The target is 50S ribosomal protein L21 from Rickettsia.

Target sequence: MFAVVKCGSKDYKVSAGDVIDVEKLDRTVGSVIKLDQVLLRSSGKKLEIGYPAVKGLVVEASIVEHFKDRKILVFKKKRRKNYRRKNGHRQNLTKIKIIKI

Starting nanobody, numbered sequentially: QVQLVESGGGLVQAGGSLRLSCAASGRTDSIAAIGWFRQAPGKEREIVGAIVEIFDIPYYADSVRGRVTISRDYAQNTVYLQMNSLKPEDTAVYYCAALRPRGGTLYVEVGGMDYWGQGTQVTVSS

Here is the predicted structure of the unmutated complex.
């Protein structure tokens, strides 16, 4: 059993118990949220498709943590190789755990 | 109007493989999903799997999970059902069916489909 949910600008295929990283949500760690843009939900016997969303369905998730994406590390100056000096670019992300589909 | 034609059915030994085709014609720009269904003798028609146009994500019923693959050829307006590790229980008439896009919730299930093909027989001998 899985669902496809839109969260922010992206779609995610999820099942209960999944832990996924989404675009930052302005919600406190430990709170339960409802993702109501359920685009698709499947069971073993049928498939529900939303145009634009499956009505009356929400996916429940809990906020696990807020963090920045893994830092792209500073490169070293080398005579042998052309490289660019870079400070890491990091996206603000929220880790959520899917509770219920 | 959409017309659907299944092909590729036949007799196959248990453990074998078969690829079914569903060729769509007509107003194919108005399809939201294509589903594969089957009906064994004396049983209700049931979903095998589906593919949803806007996600290009295949769905498979639990009864066939791991043994079937749905793929698509957009140039030919054809959806394929590849079936592997066939069992005598897979003997059925296989149908493809299509859903038109419309607002609200669409159900890929026997009662929810807008267009049906004529079916193709698959027989799996033991």
């Amino acid at each position: 059993m899985f669902a496809v949910v839109k969260c922010g600008s992206k779609d995610y295929k999820v099942s209960a118990g999944d832990v996924i990283d989404v675009e930052k949500l302005d919600r406190t760690v430990g709170s339960v949220i409802k993702l109501d843009q359920v685009l698709l939900r499947s069971s073993g016997k049928k498939l529900e498709i939303g145009y634009p969303a499956v009505k009356g369905l929400v996916v429940e998730a809990s906020i696990v943590e807020h963090f920045k994406d893994r830092k792209i590390l500073v490169f070293k100056k080398k005579r042998r190789k052309n490289y660019r000096r870079k400070n890491g670019h990091r996206q603000n992300l929220t880790k959520i755990k899917i509770i219920k589909i | 109007q959409v017309q659907l034609v299944e092909s590729g059915g036949g007799l196959v030994q248990a453990g074998g493989s078969l690829r079914l085709s569903c060729a769509a014609s007509g107003r194919t720009d108005s399809i939201a999903a294509i589903g594969w269904f089957r009906q064994a003798p004396g049983k209700e028609r049931e979903i095998v799997g589906a593919i949803v146009e806007i996600f290009d994500i295949p769905y498979y019923a639990d009864s066939v999970r791991g043994r079937v693959t749905i793929s698509r050829d957009y140039a030919q307006n054809t959806v394929y059902l590849q079936m592997n590790s066939l069992k005598p229980e897979d003997t059925a008439v296989y149908y493809c069916a299509a859903l038109r896009p419309r607002g609200g919730t669409l159900y890929v299930e026997v009662g929810g489909m807008d267009y049906w093909g004529q079916g193709t027989q698959v027989t799996v001998s033991s």

All structures and outcomes here come from computation, not from experiment.

## Step 1: Positions 54, 106 and 107

I54F+L106I+Y107F underperforms the parent, the starting nanobody, in silico and is dropped. In the parent, CDR2's I54 grazes target Y51, while in CDR3, L106 pairs backbones with target I49 and rests on Y51, and Y107 lies against target E48. The variant cannot be placed reliably on the target, so the responsible substitution is unknown.

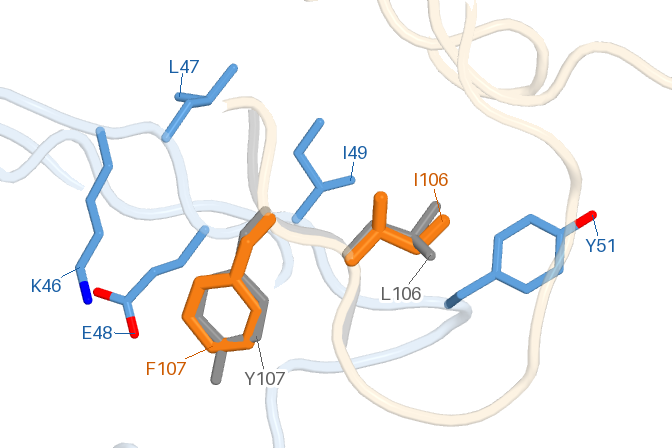
L106I+Y107F near target E48, I49 and Y51, with old side chains gray, new ones orange and target residues blue. Only one of the repeated predictions is pictured each time, with dashes for its possible hydrogen bonds; only those that persist from model to model count as bonds in the text.

## Step 2: Positions 32 and 59

A32T+Y59D ranks level with the parent and is not kept. CDR1's residue 32 goes from contacting target Y51 to brushing I49, and binder L106 also loses Y51. CDR2's Y59 covers target S42, S43 and L47 and hydrogen-bonds to the S43 and G44 backbone, whereas the shorter aspartate only bonds to S42. The contacts do not explain why these losses are tolerated.

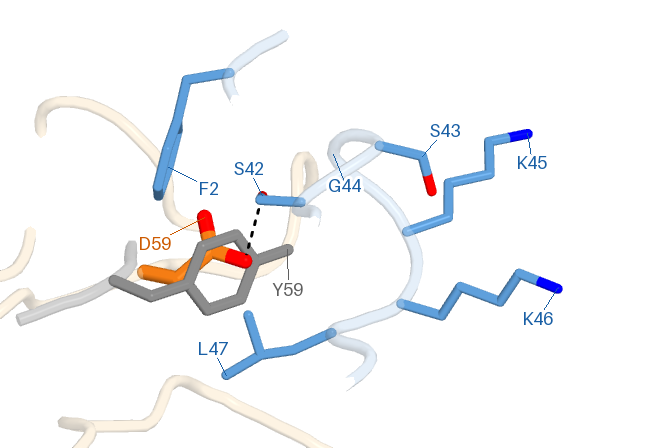
Y59D beside target residues S42 to L47.

## Step 3: Position 109

E109M makes no real difference, and the parent stays. The CDR3 glutamate only skims target K46, while methionine settles against it. That nonpolar contact may simply offset the loss of an opposite charge near the lysine.

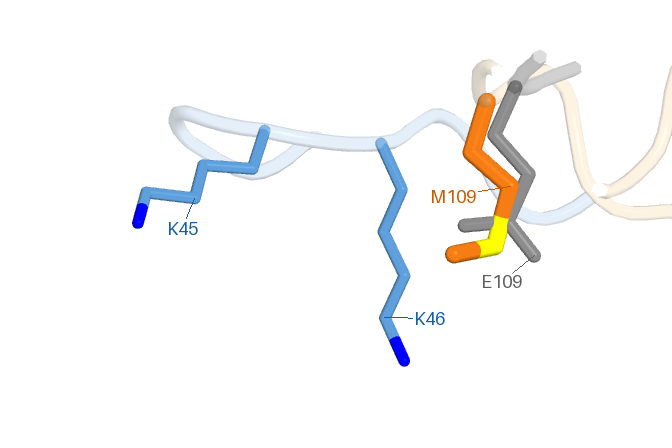
E109M with target K45 and K46.

## Step 4: Position 106

L106G ties with the parent and is set aside. Glycine gives up the contact with target Y51 but keeps the backbone hydrogen bond to target I49, suggesting that the main chain matters more here than the leucine side chain.

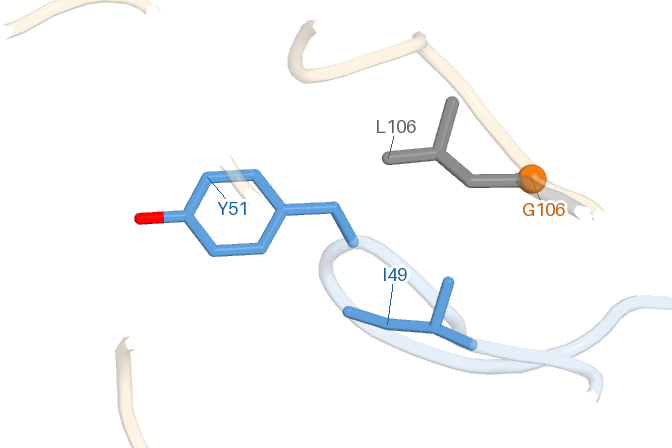
L106G with target I49 and Y51.

## Step 5: Position 33

With A33W the ranking holds steady, so the parent remains. The large CDR1 ring reaches target I49, which alanine hardly meets. Binder Y59 exchanges its bonds to the target S43 and G44 backbone for one to S42 and a contact with F2. Binder T105 gains target E48, and binder P101 loses target Y51. The gains and losses appear to cancel.

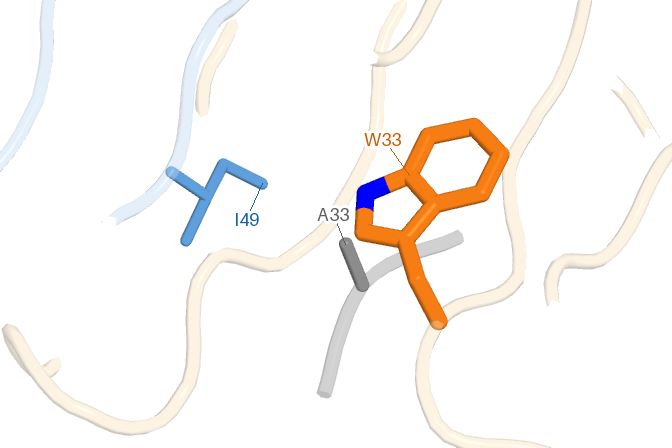
A33W next to target I49.

## Step 6: Position 107

Y107L performs like the parent in silico and is not adopted. Leucine lies against target E48 as tyrosine does, so this contact seems to need neither the aromatic ring nor its hydroxyl.

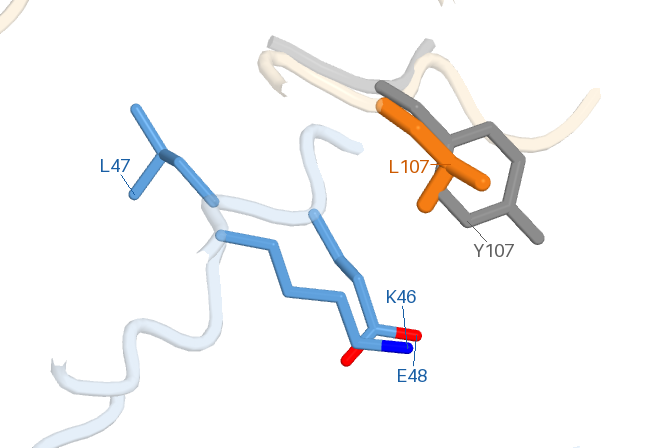
Y107L with target K46, L47 and E48.

## Step 7: Positions 59 and 105

Y59D+T105V ranks worse and is discarded, with no dependable binding mode predicted. In the parent, Y59 holds the target's S43–G44 loop, and CDR3's T105 touches target V54 and hydrogen-bonds to the K55 backbone. Y59D is tolerated in step 2, so suspicion falls on valine's lack of a hydroxyl, or on weakening both sites at once.

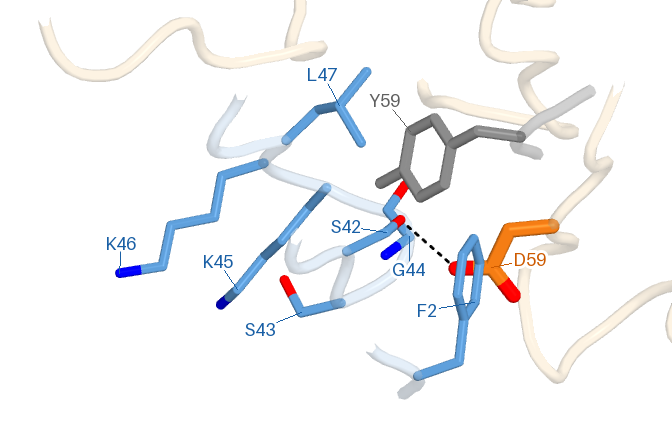
Y59D with target F2 and residues S42 to L47.

## Step 8: Position 103

G103R outperforms the parent in silico and replaces it. Both residues make only glancing contact with target Y51, so the contacts do not account for the gain. Replacing a flexible glycine may steady CDR3.

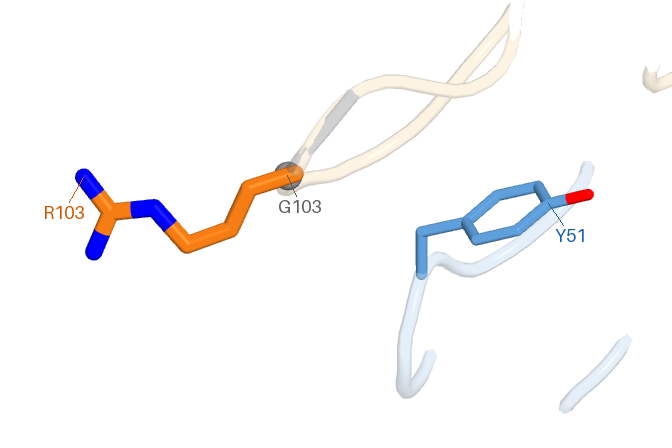
G103R near target Y51.

## Step 9: Position 54

I54R ranks better and joins G103R in the parent. Isoleucine has no lasting contact in the G103R design, while the longer arginine lightly reaches target L39, G50 and P52. Binder V52 loses target L40. A long, polar side chain may suit this edge of the interface, though such faint contacts are a thin explanation.

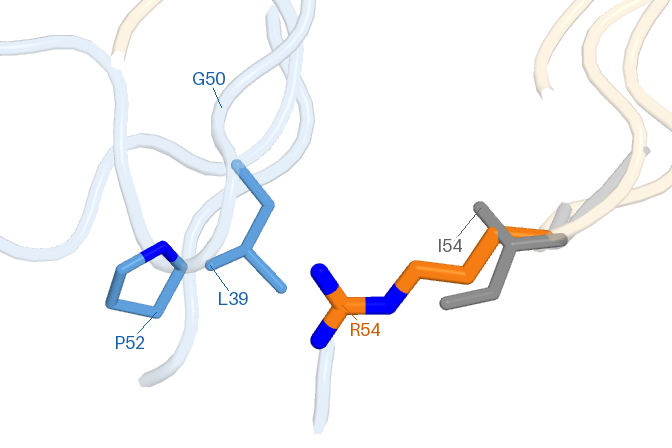
I54R with target L39, G50 and P52.

## Step 10: Positions 102, 105 and 107

R102D+T105P+Y107F ranks far worse and is rejected, its position on the target left uncertain. In the parent's CDR3, R102 grazes target Y51, T105 engages target V54 and K55, and Y107 meets target E48. Proline removes a hydroxyl and constrains the backbone beside the strand pairing, making it a plausible cause. The charge reversal and Y107F cannot be excluded.

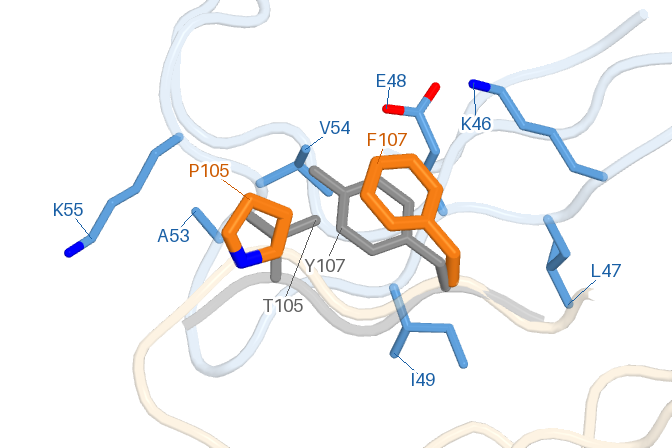
T105P+Y107F with target E48, I49, V54 and K55.

## Step 11: Positions 57 and 104

I57V+G104L underperforms in silico, leaving the parent in place. CDR2's V57 keeps target F2 and adds K13. In CDR3, however, L104 forfeits glycine's backbone hydrogen bond to target Y51 and merely brushes I49 and Y51. Binder R54 and R103 gain contacts with target P52 and Y51 respectively, but binder A32 and P101 lose Y51, and T105 loses its bond to target K55. Leucine probably distorts the loop, although it is not tested alone.

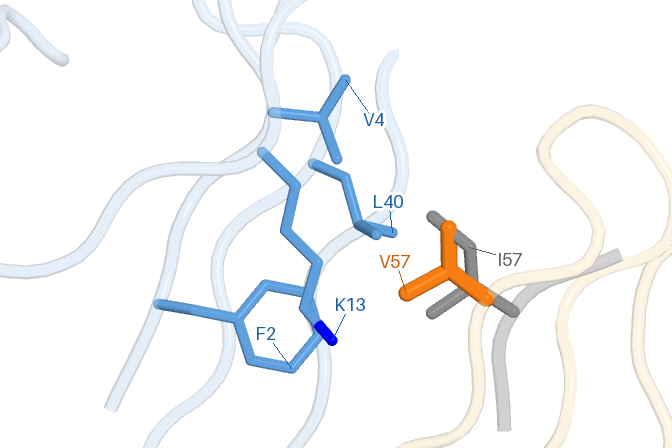
I57V among target F2, V4, K13 and L40.

## Step 12: Positions 101 and 110

P101I+V110P ranks better, and both CDR3 substitutions are carried forward. Isoleucine takes over proline's contact with target Y51, position 110 still has no persistent partner, and binder V52 regains target L40. Isoleucine may fit the aromatic ring better, or the new proline may stiffen the loop, but their effects cannot be separated.

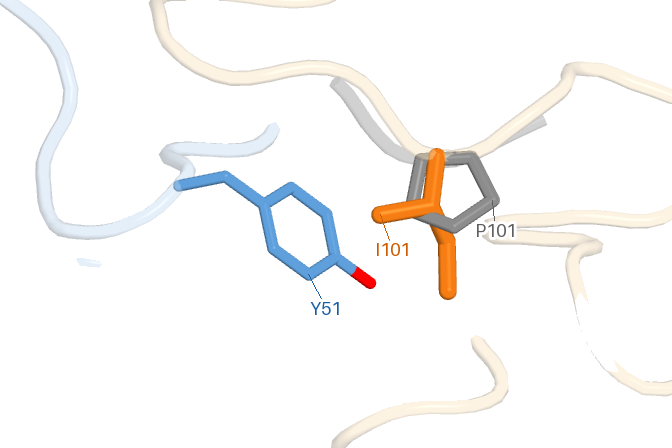
P101I beside target Y51.

## Step 13: Positions 59 and 104

Y59R+G104A falls far below the parent in silico and is dropped. Arginine keeps the bonds to the target S43 and G44 backbone and adds one to S42, but loses the bond to K45 and the ring's close fit against S42, S43 and L47. Binder framework residue D62 also loses its backbone bond and contact with target G44. A104 retains its backbone bond to target Y51. The losses point toward arginine, perhaps unwelcome near target K45 and K46, though alanine could add strain.

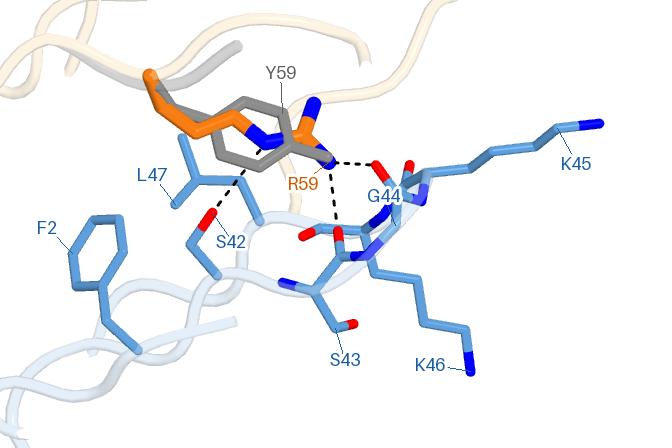
Y59R alongside target residues S42 to L47.

## Step 14: Position 103

R103M leaves the ranking essentially unchanged, and arginine stays. Methionine makes fuller contact with target Y51, while binder R54 loses the hydrogen bonds it makes in this parent to the target G50 and P52 backbone. Positive charge therefore seems unnecessary at 103, consistent with the earlier gain coming from replacing glycine.

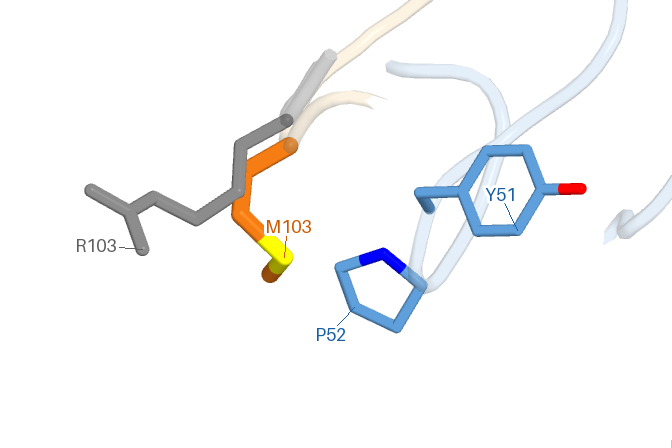
R103M with target Y51 and P52.

## Step 15: Positions 55, 56 and 112

F55W+D56N+G112Y outperforms the parent in silico and becomes the new one. CDR2's W55 keeps phenylalanine's hydrophobic contacts with target V4, L39 and L40 and adds a hydrogen bond to target D11, which its ring NH makes possible. Binder R54 trades the target G50 and P52 backbone for a salt bridge with D11, despite nearing the like-charged K6. Binder I57 gains target K13, and binder V52 loses target L47. Positions 56 and 112 have no stable contact before or after. Engaging D11 is the likeliest benefit, but no substitution is isolated.

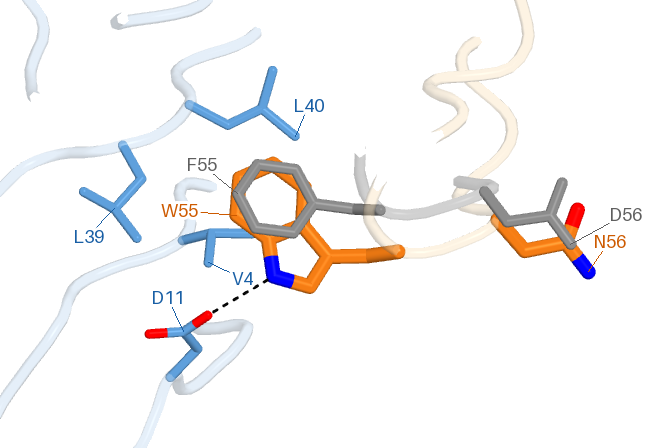
F55W+D56N with target V4, D11, L39 and L40.

## Step 16: Position 52

V52L ranks worse and is not retained. The CDR2 leucine keeps target L40 and I49 and adds L47, yet binder Y59 loses its bond to the target K46 backbone, and binder L106 loses side-chain contact with I49. The extra bulk seems to displace neighbors in an already filled space.

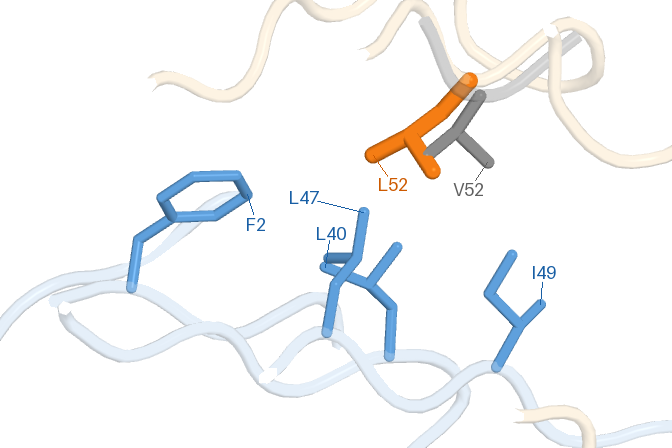
V52L among target F2, L40, L47 and I49.

## Overall design and target preferences

The best design comes from step 15, carries I54R+F55W+D56N+P101I+G103R+V110P+G112Y, and ranks far better than the start, with a confidently predicted interface.

Final sequence: QVQLVESGGGLVQAGGSLRLSCAASGRTDSIAAIGWFRQAPGKEREIVGAIVERWNIPYYADSVRGRVTISRDYAQNTVYLQMNSLKPEDTAVYYCAALRIRRGTLYVEPGYMDYWGQGTQVTVSS

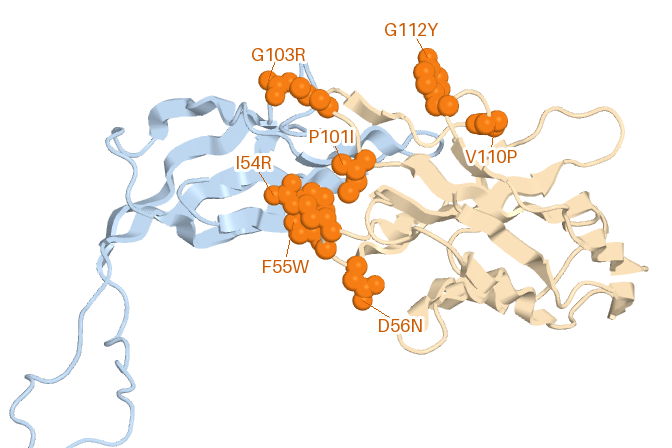
The final complex, with the target pale blue, the binder pale orange and side chains that differ from the start as orange spheres.

The predictions favor a CDR3 that runs along the target's strand, with binder G104, L106 and V108 bonding through their backbones to target Y51, I49 and L47. Side chains at binder 106 and 107 can be smaller, as can be seen with glycine and leucine respectively. Binder A32 and I101 give target Y51 nonpolar partners, and arginine or methionine appears preferable to glycine at binder 103.

In CDR2, the predictions favor compact valine at 52 against target L40 and I49, tryptophan at 55 over target V4, L39 and L40, and an aliphatic residue at 57 by target F2. Binder R54 and W55 together satisfy target D11, while binder Y59 and D62 hold the loop around target G44.

Leucine at binder 52 is best avoided. Replacing binder G104, removing the hydroxyl at 105, placing arginine at 59 and placing phenylalanine at 107 also warrant caution, though each ranks worse only in combinations that leave its own effect uncertain.